Scientist: The target is protein S100-Z-like from Pseudophryne corroboree: MPTQLETALEEMIAVFYEFSKQEGNQNLLTKGELQKLLQEELKLPEWTQKDPSYVDIILKTVDENKDGQVSFEEYAKLVSRLIQSYHDFNQ

The starting antibody Fv, with the heavy (H:) and light (L:) chains each numbered sequentially, is: VH: EVQLVESGGGLVQPGGSLRLSCAASGFTFGSYMMHWVRQAPGKGLEWVAYIWAEFDSTSYADSVKGRFTISADTSKNTAYLQMNSLRAEDTAVYYCARDKYSLLLMLILAYWGQGTLVTVSS VL: DIQMTQSPSSLSASVGDRVTITCRASQSISSFLAWYQQKPGKAPKLLIYSASKLQSGVPSRFSGSGSGTDFTLTISSLQPEDFATYYCQQNNILPPTFGQGTKVEIK

The predicted pose of the binder on its target:
């Protein structure tokens, strides 16, 4: 029976592949797949959903090889930054 | 510790200019949106502008578009508000504030400076 | 722009009272609403974000509720340090906009 942490890790991995499998290389997120992931998995305000540059900003922060796609390793770095953003608020 | 310190306020005649500064410390400066919010004496709060310095993303309230310019120098961890063509209705305490989250464009103003007073009067 | 209307504009209360302040948005803002406290001569302080989430370091006597257009800030047992002006702010649509404020005064 998985622990709370193991379950959380498995779910974060599953989210990546749920979106990456939709088109192209099923092991990479396209820009469109990343946009859908952000819109569906994070509760963001209306103005960010309507701003196409937001996805480009996120892609720029994690797409180290600049091919416009996100590997699982790059996604893990994004998740790490998101965890820090949610945690860092308290000091 | 997050710290924001505004400076550059003062007395100026209508039509004049001022540049406000917001010196920031305790966080990765360009990763967070920085805001200016103003409060006229005895009045409520009005959002003025933001900058997301890492990405050169800016936005302005309609009341200041064309007159005010927000900018940043990431090497100095400082945001600026250049205010031109000042009017009496621009008289206010100007606060800088940091957004709560990096990467999540939420417009939640979690940290505030002490404010700097701008008085526009003949 | 989304107009935010607070009610009441001011109120008087005694220490220990339950205080309720409301905020109405001119259109739906989902749950993208924050509450701030401001004391004279000081910067605003974030109390509540996402309508109901308590900011770290804020006493649990503060709570928020609501979604859509109608939101409420409640102080369950008013303390001497709670006499201040309170502002709501929507963060769903640019520009972010604030309510006109509610001044809570000692009775």
């Amino acid at each position: 029976m998985p622990t709370q942490l193991e379950t959380a890790l498995e779910e974060m991995i599953a989210v990546f592949y749920e979106f990456s499998k939709q088109e192209g290389n099923q092991n990479l997120l396209t820009k469109g797949e990343l946009q859908k992931l952000l819109q569906e998995e994070l509760k963001l305000p209306e103005w960010t959903q309507k701003d196409p540059s937001y996805v480009d900003i996120i892609l720029k922060t994690v797409d180290e090889n600049k091919d416009g796609q996100v590997s699982f390793e790059e996604y893990a770095k994004l998740v790490s930054r998101l965890i820090q953003s949610y945690h860092d608020f308290n000091q | 510790e997050v710290q924001l310190v505004e400076s550059g306020g003062g007395l100026v005649q209508p039509g004049g200019s001022l540049r406000l500064s917001c010196a920031a410390s305790g966080f990765t400066f360009g990763s967070y949106m920085m805001h200016w919010v103003r409060q006229a004496p005895g009045k409520g709060l009005e959002w003025v502008a933001y900058i997301w310095a890492e990405f050169d993303s800016t936005s302005y309230a309609d009341s200041v578009k064309g007159r005010f310019t927000i900018s940043a120098d990431t090497s100095k961890n400082t945001a600026y508000l250049q205010m031109n063509s000042l009017r009496a209705e621009d008289t206010a305490v100007y606060y800088c504030a940091r957004d709560k989250y990096s990467l999540l464009l939420m417009l939640i103003l979690a940290y505030w400076g002490q404010g700097t007073l701008v008085t526009v009067s003949s | 722009d989304i107009q935010m209307t607070q009610s009441p504009s001011s109120l008087s209360a005694s220490v220990g009272d339950r205080v309720t302040i409301t905020c109405r948005a001119s259109q739906s803002i989902s749950s993208f609403l924050a509450w701030y406290q401001q004391k004279p001569g000081k910067a605003p302080k974030l109390l509540i974000y996402s309508a109901s989430k308590l900011q770290s370091g804020v006493p649990s006597r503060f709570s928020g509720s609501g979604s859509g257009t109608d939101f409420t800030l409640t102080i369950s047992s008013l303390q001497p340090e709670d006499f201040a002006t309170y502002y709501c702010q929507q963060n769903n649509i640019l520009p972010p906009t604030f309510g006109q404020g509610t001044k809570v005064e000692i009775k």

Colleague: The structures and binding effects are all computed, so they are presumably sensible estimates, but none is a measurement.

Scientist: What happens with H:p.Lys100Ser, H:p.Tyr101Val and H:p.Ser102Pro in CDR-H3?

Colleague: Predicted affinity is higher, making this the running best. H:Val101 touches target Ser85 and Phe89 as well as Tyr86, which the tyrosine already reached. H:Ser100 stays against Phe89, while H:Pro102 gives up a backbone hydrogen bond to Ser85. The loop may fit this helix better, though no substitution can be credited alone.

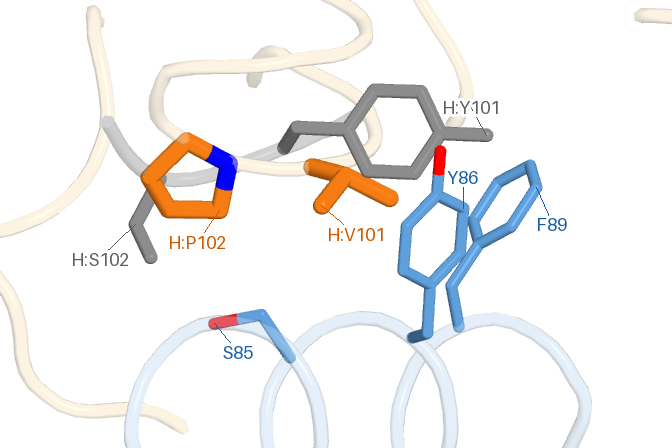
H:p.Tyr101Val and H:p.Ser102Pro beside target Ser85, Tyr86 and Phe89, with old side chains gray, new ones orange and target residues blue. Only one of the repeated predictions is pictured each time, with dashes for its possible hydrogen bonds; the text counts only contacts that most of the models share.

Scientist: On that background, what about H:p.Ser31Arg, L:p.Phe32Tyr and L:p.Asn91Leu?

Colleague: Computed binding goes down. H:Arg31 brings a positive charge near target Arg81, probably causing repulsion, and L:Leu91 loses the backbone hydrogen bond to Trp47. L:Tyr32 gains a hydrogen bond to the Leu44 backbone but leaves Lys43.

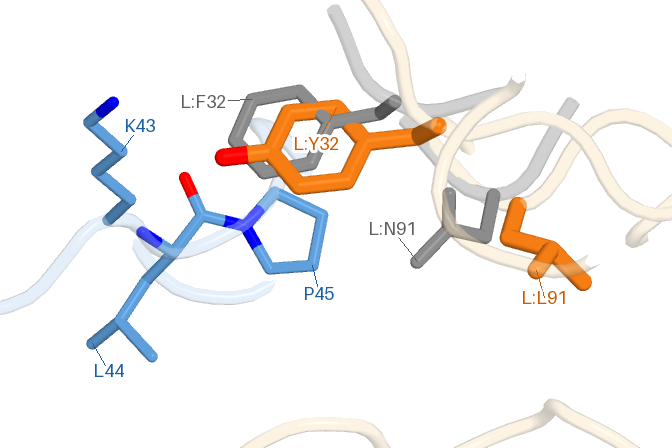
L:p.Phe32Tyr and L:p.Asn91Leu, shown with target Lys43, Leu44 and Pro45.

Scientist: And H:p.Leu103Arg with H:p.Ala110Gly?

Colleague: The mutant ranks lower, and its pose shifts. H:Leu103 lies against target Ile58 and Leu82, whereas arginine leaves that hydrophobic patch for Thr61 and approaches Arg81. The salt bridge between H:Glu54 and Arg81 disappears, and H:Gly110 loses the alanine's contact with Phe89. Again, positive charge looks unwelcome near Arg81.

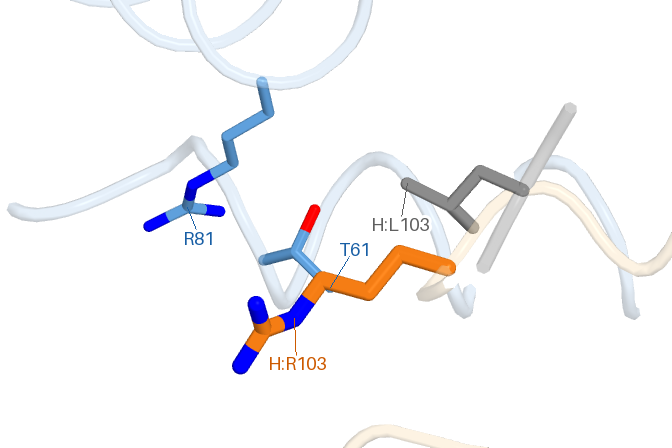
H:p.Leu103Arg near target Thr61 and Arg81, with the old binder overlaid on the new pose.

Scientist: How do H:p.Ser100Met, H:p.Leu104Phe and L:p.Phe32Val fare?

Colleague: The modelled interaction gets weaker. H:Met100 still meets target Phe89, and H:Phe104 adds Ser85 to the leucine's partners, Leu42, Leu82 and Tyr86. In CDR-L1, however, L:Val32 retains only Pro45, perhaps being too short to cover Lys43 and Leu44 as the ring does.

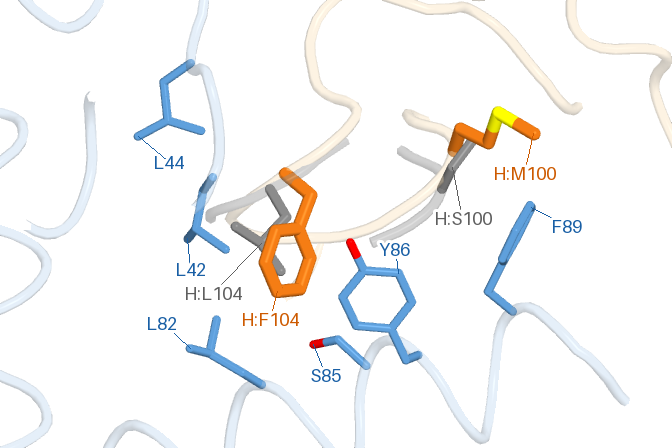
H:p.Leu104Phe and H:p.Ser100Met among target Leu42, Leu44, Leu82, Ser85, Tyr86 and Phe89.

Scientist: Suppose H:p.Leu104Phe comes with H:p.Leu107Ile and L:p.Ser31Leu instead?

Colleague: The predicted effect is negative. Here H:Phe104 keeps target Leu82 but trades Leu42 and Tyr86 for Leu44. H:Ile107 remains on Trp47, and L:Leu31 loses a faint contact with Lys43. The ring may suit this hydrophobic site less well than leucine, although it never appears alone.

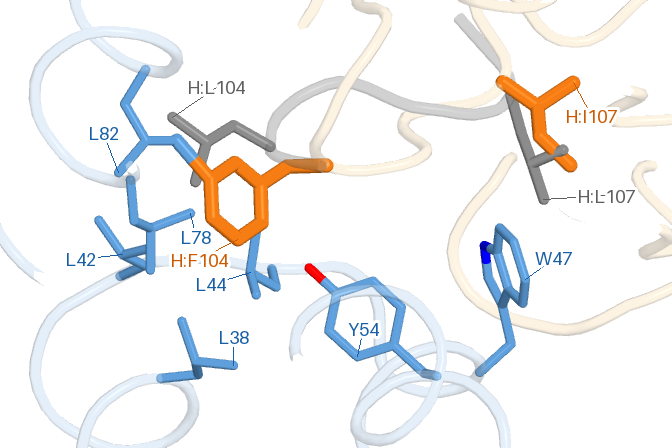
H:p.Leu104Phe and H:p.Leu107Ile with target Leu38, Leu42, Leu44, Trp47, Tyr54, Leu78 and Leu82.

Scientist: What comes of H:p.Leu103Tyr, H:p.Tyr111Phe and L:p.Phe32Ala?

Colleague: Predicted affinity is far lower. L:Ala32 abandons the target's Lys43 to Pro45 loop altogether. H:Tyr103 holds Ile58 but loses Leu82, H:Phe111 no longer grazes Phe89, and the salt bridge to Arg81 goes. Losing hydrophobic contact on both chains plausibly accounts for the large drop.

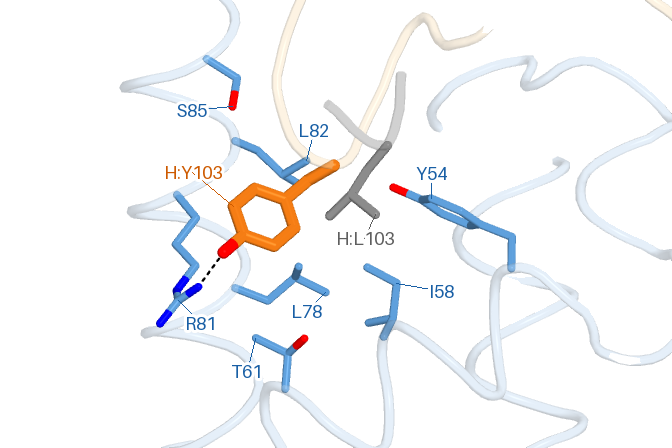
H:p.Leu103Tyr amid target Tyr54, Ile58, Thr61, Leu78, Arg81, Leu82 and Ser85.

Scientist: What about H:p.Leu104Ile and L:p.Asn92Tyr?

Colleague: This pair ranks lower. H:Ile104 loses target Leu82, suggesting that the position of the branch matters. In CDR-L3, L:Tyr92 preserves the backbone pairing with Glu46 and Trp47 and adds contact with Pro45, but lacks the asparagine's additional hydrogen bond to the Glu46 backbone.

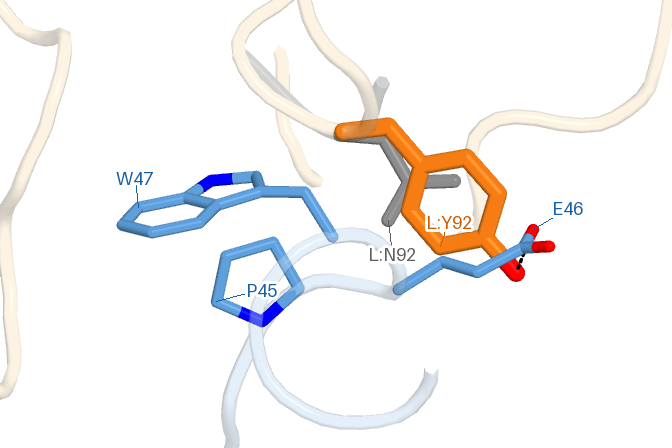
L:p.Asn92Tyr beside target Pro45, Glu46 and Trp47.

Scientist: And the combination of H:p.Met106Tyr, L:p.Phe32Leu and L:p.Ile93Asn?

Colleague: Computed binding goes down sharply. The flexible H:Met106 rests against target Trp47 and Tyr54, while tyrosine finds no stable partner. L:Leu32 reaches only Pro45, and L:Asn93 merely brushes Glu46, where isoleucine sits firmly. These losses appear to outweigh a new hydrogen bond from L:Tyr49 to Asn90.

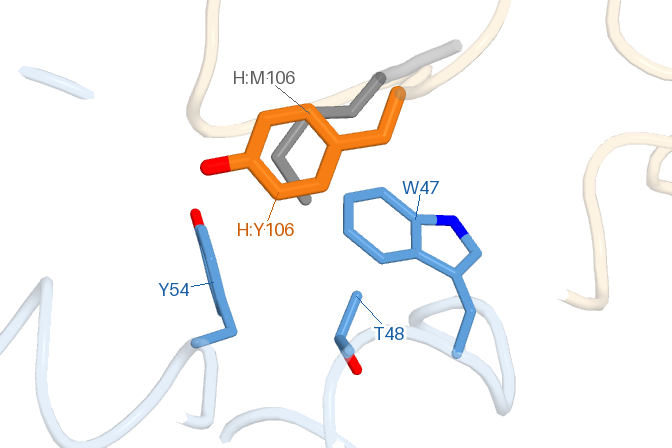
H:p.Met106Tyr with target Trp47, Thr48 and Tyr54.

Scientist: Where do H:p.Ser31Asp, H:p.Leu107Asp and L:p.Ile93Tyr leave us?

Colleague: With a weaker modelled interaction. H:Asp107 replaces leucine's nonpolar contact with target Trp47 by a hydrogen bond, which may not repay the cost of stripping water from a charge. H:Asp31 forms no lasting contact with Arg81, and L:Tyr93 stays on Glu46. The backbone hydrogen bond from L:Asn91 to Trp47 is also lost.

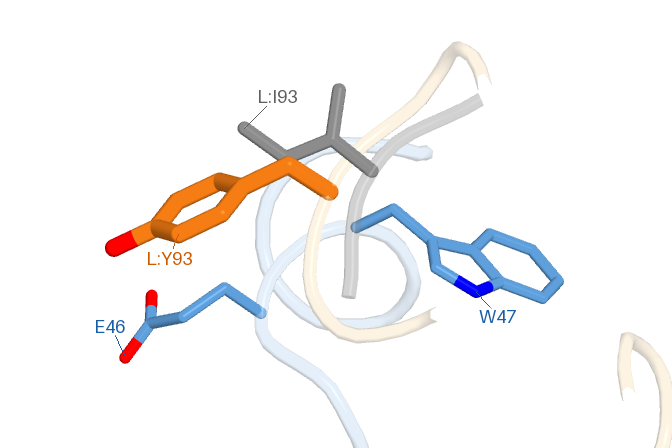
L:p.Ile93Tyr next to target Glu46 and Trp47.

Scientist: What do H:p.Trp52Tyr, H:p.Val101Phe and L:p.Asn92Leu do?

Colleague: The mutant ranks far lower. L:Leu92 keeps the backbone pairing, but its nonpolar side chain cannot hydrogen-bond to target Glu46, and the Arg81 salt bridge goes too. H:Tyr52 still touches Ile57, and H:Phe101 has the same partners as valine, so the contacts may explain only part of the drop.

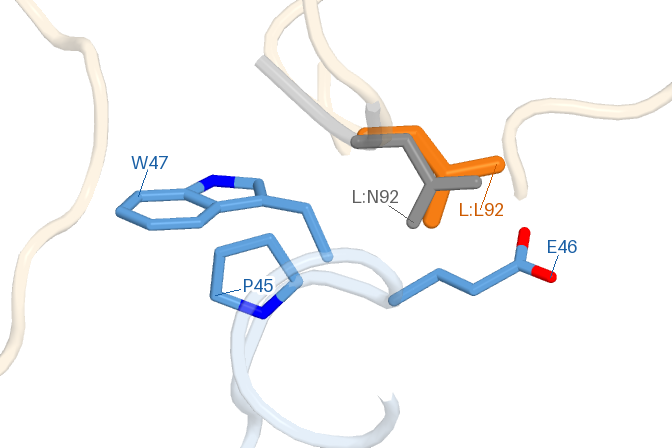
L:p.Asn92Leu alongside target Pro45, Glu46 and Trp47.

Scientist: How about H:p.Phe55Trp with H:p.Ser100Lys, restoring the original lysine?

Colleague: Computed binding goes up, and both substitutions join the running best. H:Lys100 keeps target Phe89 and hydrogen-bonds to the backbone of Asp88 and Gln91, where exposed carbonyls near the helix end should welcome a positive charge. In CDR-H2, H:Trp55 lays a larger ring over the same Ile57, Lys60 and Thr61. Hydrogen bonds also form from H:Tyr32 to Asp88 and from the H:Pro102 backbone to Ser85. Either substitution could be responsible.

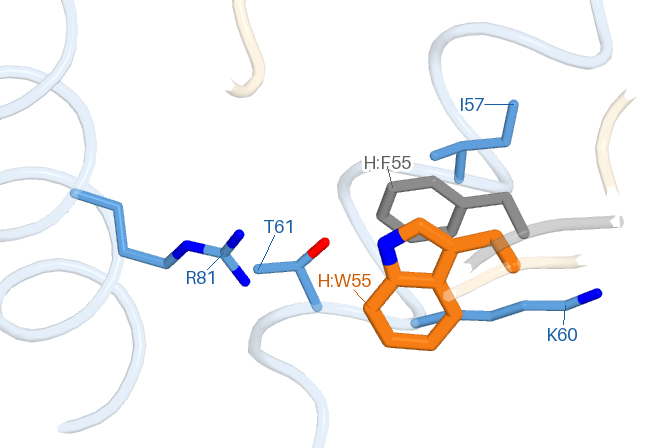
H:p.Phe55Trp with target Ile57, Lys60, Thr61 and Arg81.

Scientist: From there, what about H:p.Tyr32Glu, H:p.Leu107Trp and L:p.Leu94Thr?

Colleague: Predicted affinity is lower. H:Glu32 loses the tyrosine's hydrogen bond to target Asp88, an unlikely partner for another acid, and H:Pro102 lets go of Ser85 and Asp88. H:Trp107 and L:Thr94 both remain against Trp47, so their contacts reveal little.

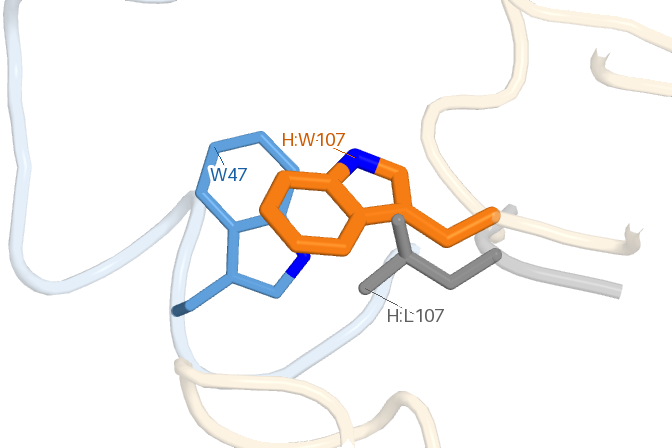
H:p.Leu107Trp beside target Trp47.

Scientist: And H:p.Ser57Thr, H:p.Val101Asp and H:p.Ile108Phe?

Colleague: The predicted effect is negative. H:Asp101 gains a hydrogen bond to target Ser85 but loses valine's contacts with Asp88 and Phe89. H:Tyr32 and H:Lys100 also release Asp88, so an added acid may disturb this area. H:Thr57 and H:Phe108 lose marginal contacts with Ile57 and Phe89, respectively.

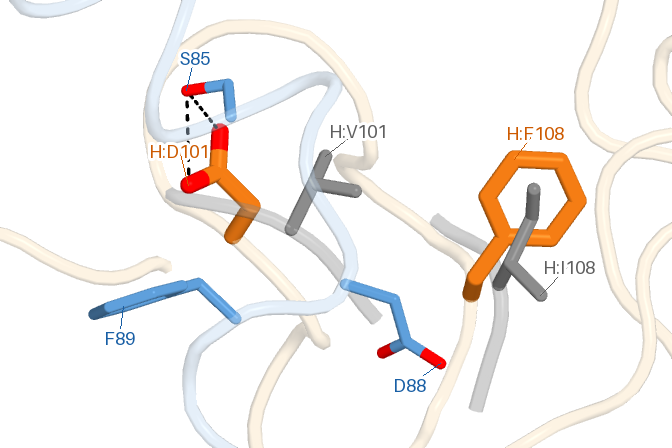
H:p.Val101Asp and H:p.Ile108Phe with target Ser85, Asp88 and Phe89.

Scientist: What follows from H:p.Tyr50Met, H:p.Trp55Met and L:p.Tyr49Ala?

Colleague: The modelled interaction gets weaker. At a framework position, L:Ala49 still touches target Phe89 but lacks the tyrosine's hydrogen bond to its backbone. H:Met55 keeps Ile57 and Thr61, exchanging the ring's contact with Lys60 for a backbone hydrogen bond, and H:Met50 no longer skims Trp47. Removing these rings probably leaves less surface covered.

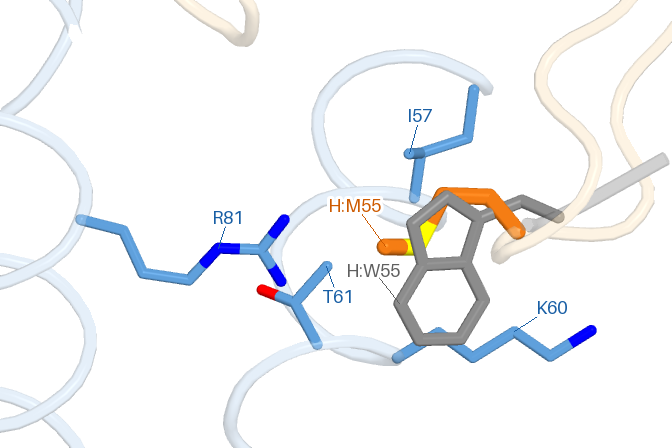
H:p.Trp55Met near target Ile57, Lys60, Thr61 and Arg81.

Scientist: What about H:p.Val101Gln and H:p.Leu105Pro?

Colleague: Computed binding is essentially unchanged, so the running best stands. H:Gln101 hydrogen-bonds to target Ser85 and keeps Phe89, but leaves Asp88. H:Pro105 loses Trp47 while adding a backbone hydrogen bond to Tyr54. The Arg81 salt bridge disappears and H:Ile108 settles against Phe89, so gains and losses seem to cancel.

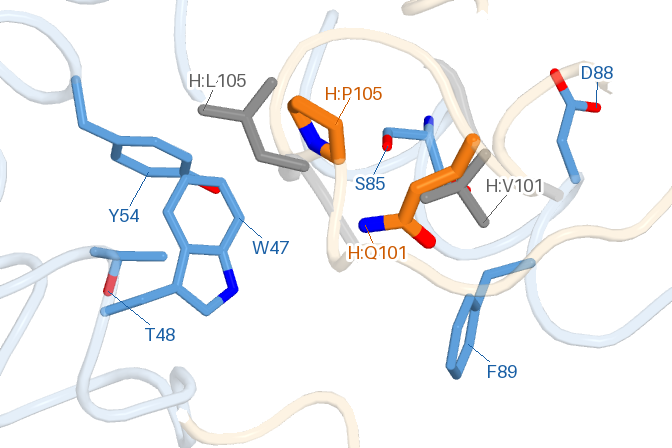
H:p.Val101Gln and H:p.Leu105Pro with target Trp47, Thr48, Tyr54, Ser85, Asp88 and Phe89.

Scientist: How do H:p.Leu107Phe, L:p.Ser50Asp and L:p.Leu94Val fare?

Colleague: The mutant ranks higher and becomes the running best. In CDR-L2, L:Ser50 only grazes target Phe89, whereas aspartate sits against it and forms a salt bridge with Lys43. L:Ser31 now hydrogen-bonds to that lysine too. H:Phe107 and L:Val94 keep their predecessors' contact with Trp47. The charge pairing is a likely contributor, though it is not isolated.

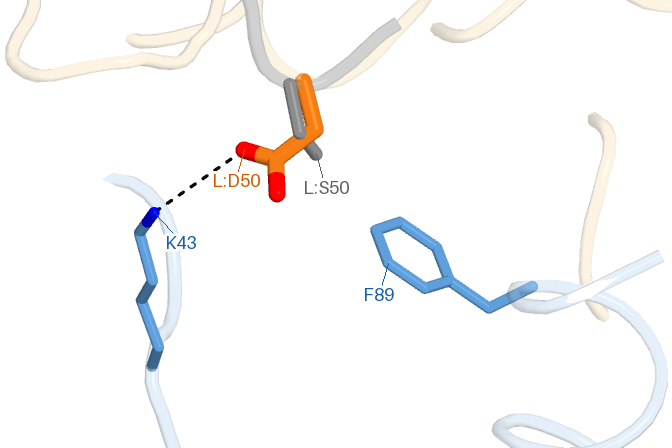
L:p.Ser50Asp with target Lys43 and Phe89.

Scientist: And H:p.Val101Gln and H:p.Leu105Pro on this background, together with L:p.Val94Leu?

Colleague: Predicted affinity is lower. H:Gln101 bonds to target Ser85 but now loses Phe89 as well as Asp88, and H:Pro105 moves from Trp47 to Tyr54. H:Lys100 loses its hydrogen bonds to Asp88 and Gln91, and the Arg81 salt bridge breaks. L:Leu94 still meets Trp47. The earlier neutrality of the heavy-chain pair may depend on context, or restoring leucine may carry a cost.

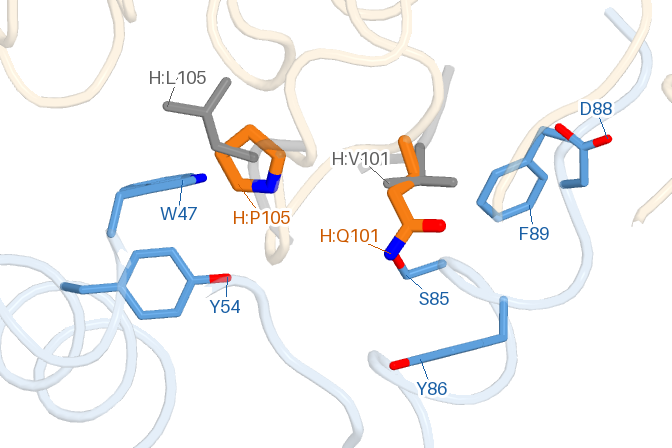
H:p.Val101Gln and H:p.Leu105Pro among target Trp47, Tyr54, Ser85, Tyr86, Asp88 and Phe89.

Scientist: Which design is best overall?

Colleague: The one carrying H:p.Phe55Trp, H:p.Tyr101Val, H:p.Ser102Pro, H:p.Leu107Phe, L:p.Ser50Asp and L:p.Leu94Val. It ranks far higher than the start, with a confidently predicted interface, and its sequence is: VH: EVQLVESGGGLVQPGGSLRLSCAASGFTFGSYMMHWVRQAPGKGLEWVAYIWAEWDSTSYADSVKGRFTISADTSKNTAYLQMNSLRAEDTAVYYCARDKVPLLLMFILAYWGQGTLVTVSS VL: DIQMTQSPSSLSASVGDRVTITCRASQSISSFLAWYQQKPGKAPKLLIYDASKLQSGVPSRFSGSGSGTDFTLTISSLQPEDFATYYCQQNNIVPPTFGQGTKVEIK

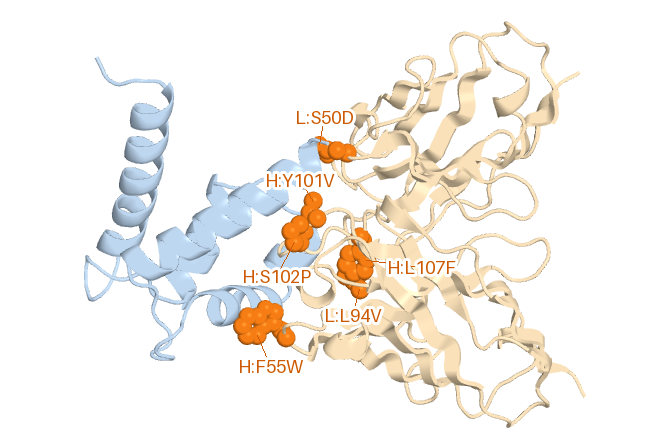
The whole final complex, with the target pale blue, the binder pale orange and side chains that differ from the start as orange spheres.

Scientist: So what does this target want from a binder?

Colleague: The predictions favor a hydrophobic CDR-H3. H:Val101 and H:Pro102 follow the helix around target Ser85 and Asp88, H:Leu103 and H:Leu104 flank Leu82, and H:Met106 meets Pro45. H:Leu105 and H:Phe107 join L:Val94 around Trp47. Aromatic rings suit H:Trp52 on Ile57, H:Trp55 on Lys60 and Thr61, L:Phe32 on the Lys43 to Pro45 loop, and L:Tyr49 on Phe89.

Around that core, they favor matched polar partners: H:Glu54 for Arg81, L:Asp50 for Lys43, L:Asn92 for Glu46, H:Tyr32 for Asp88, and H:Lys100 for the backbone at the target's C-terminus.

They argue against positive charge near Arg81, acids near Asp88 or against Trp47, shrinking L:Phe32, and putting rings in place of H:Leu103, H:Leu104 or H:Met106. Because the substitutions come in groups, each of these preferences remains an inference.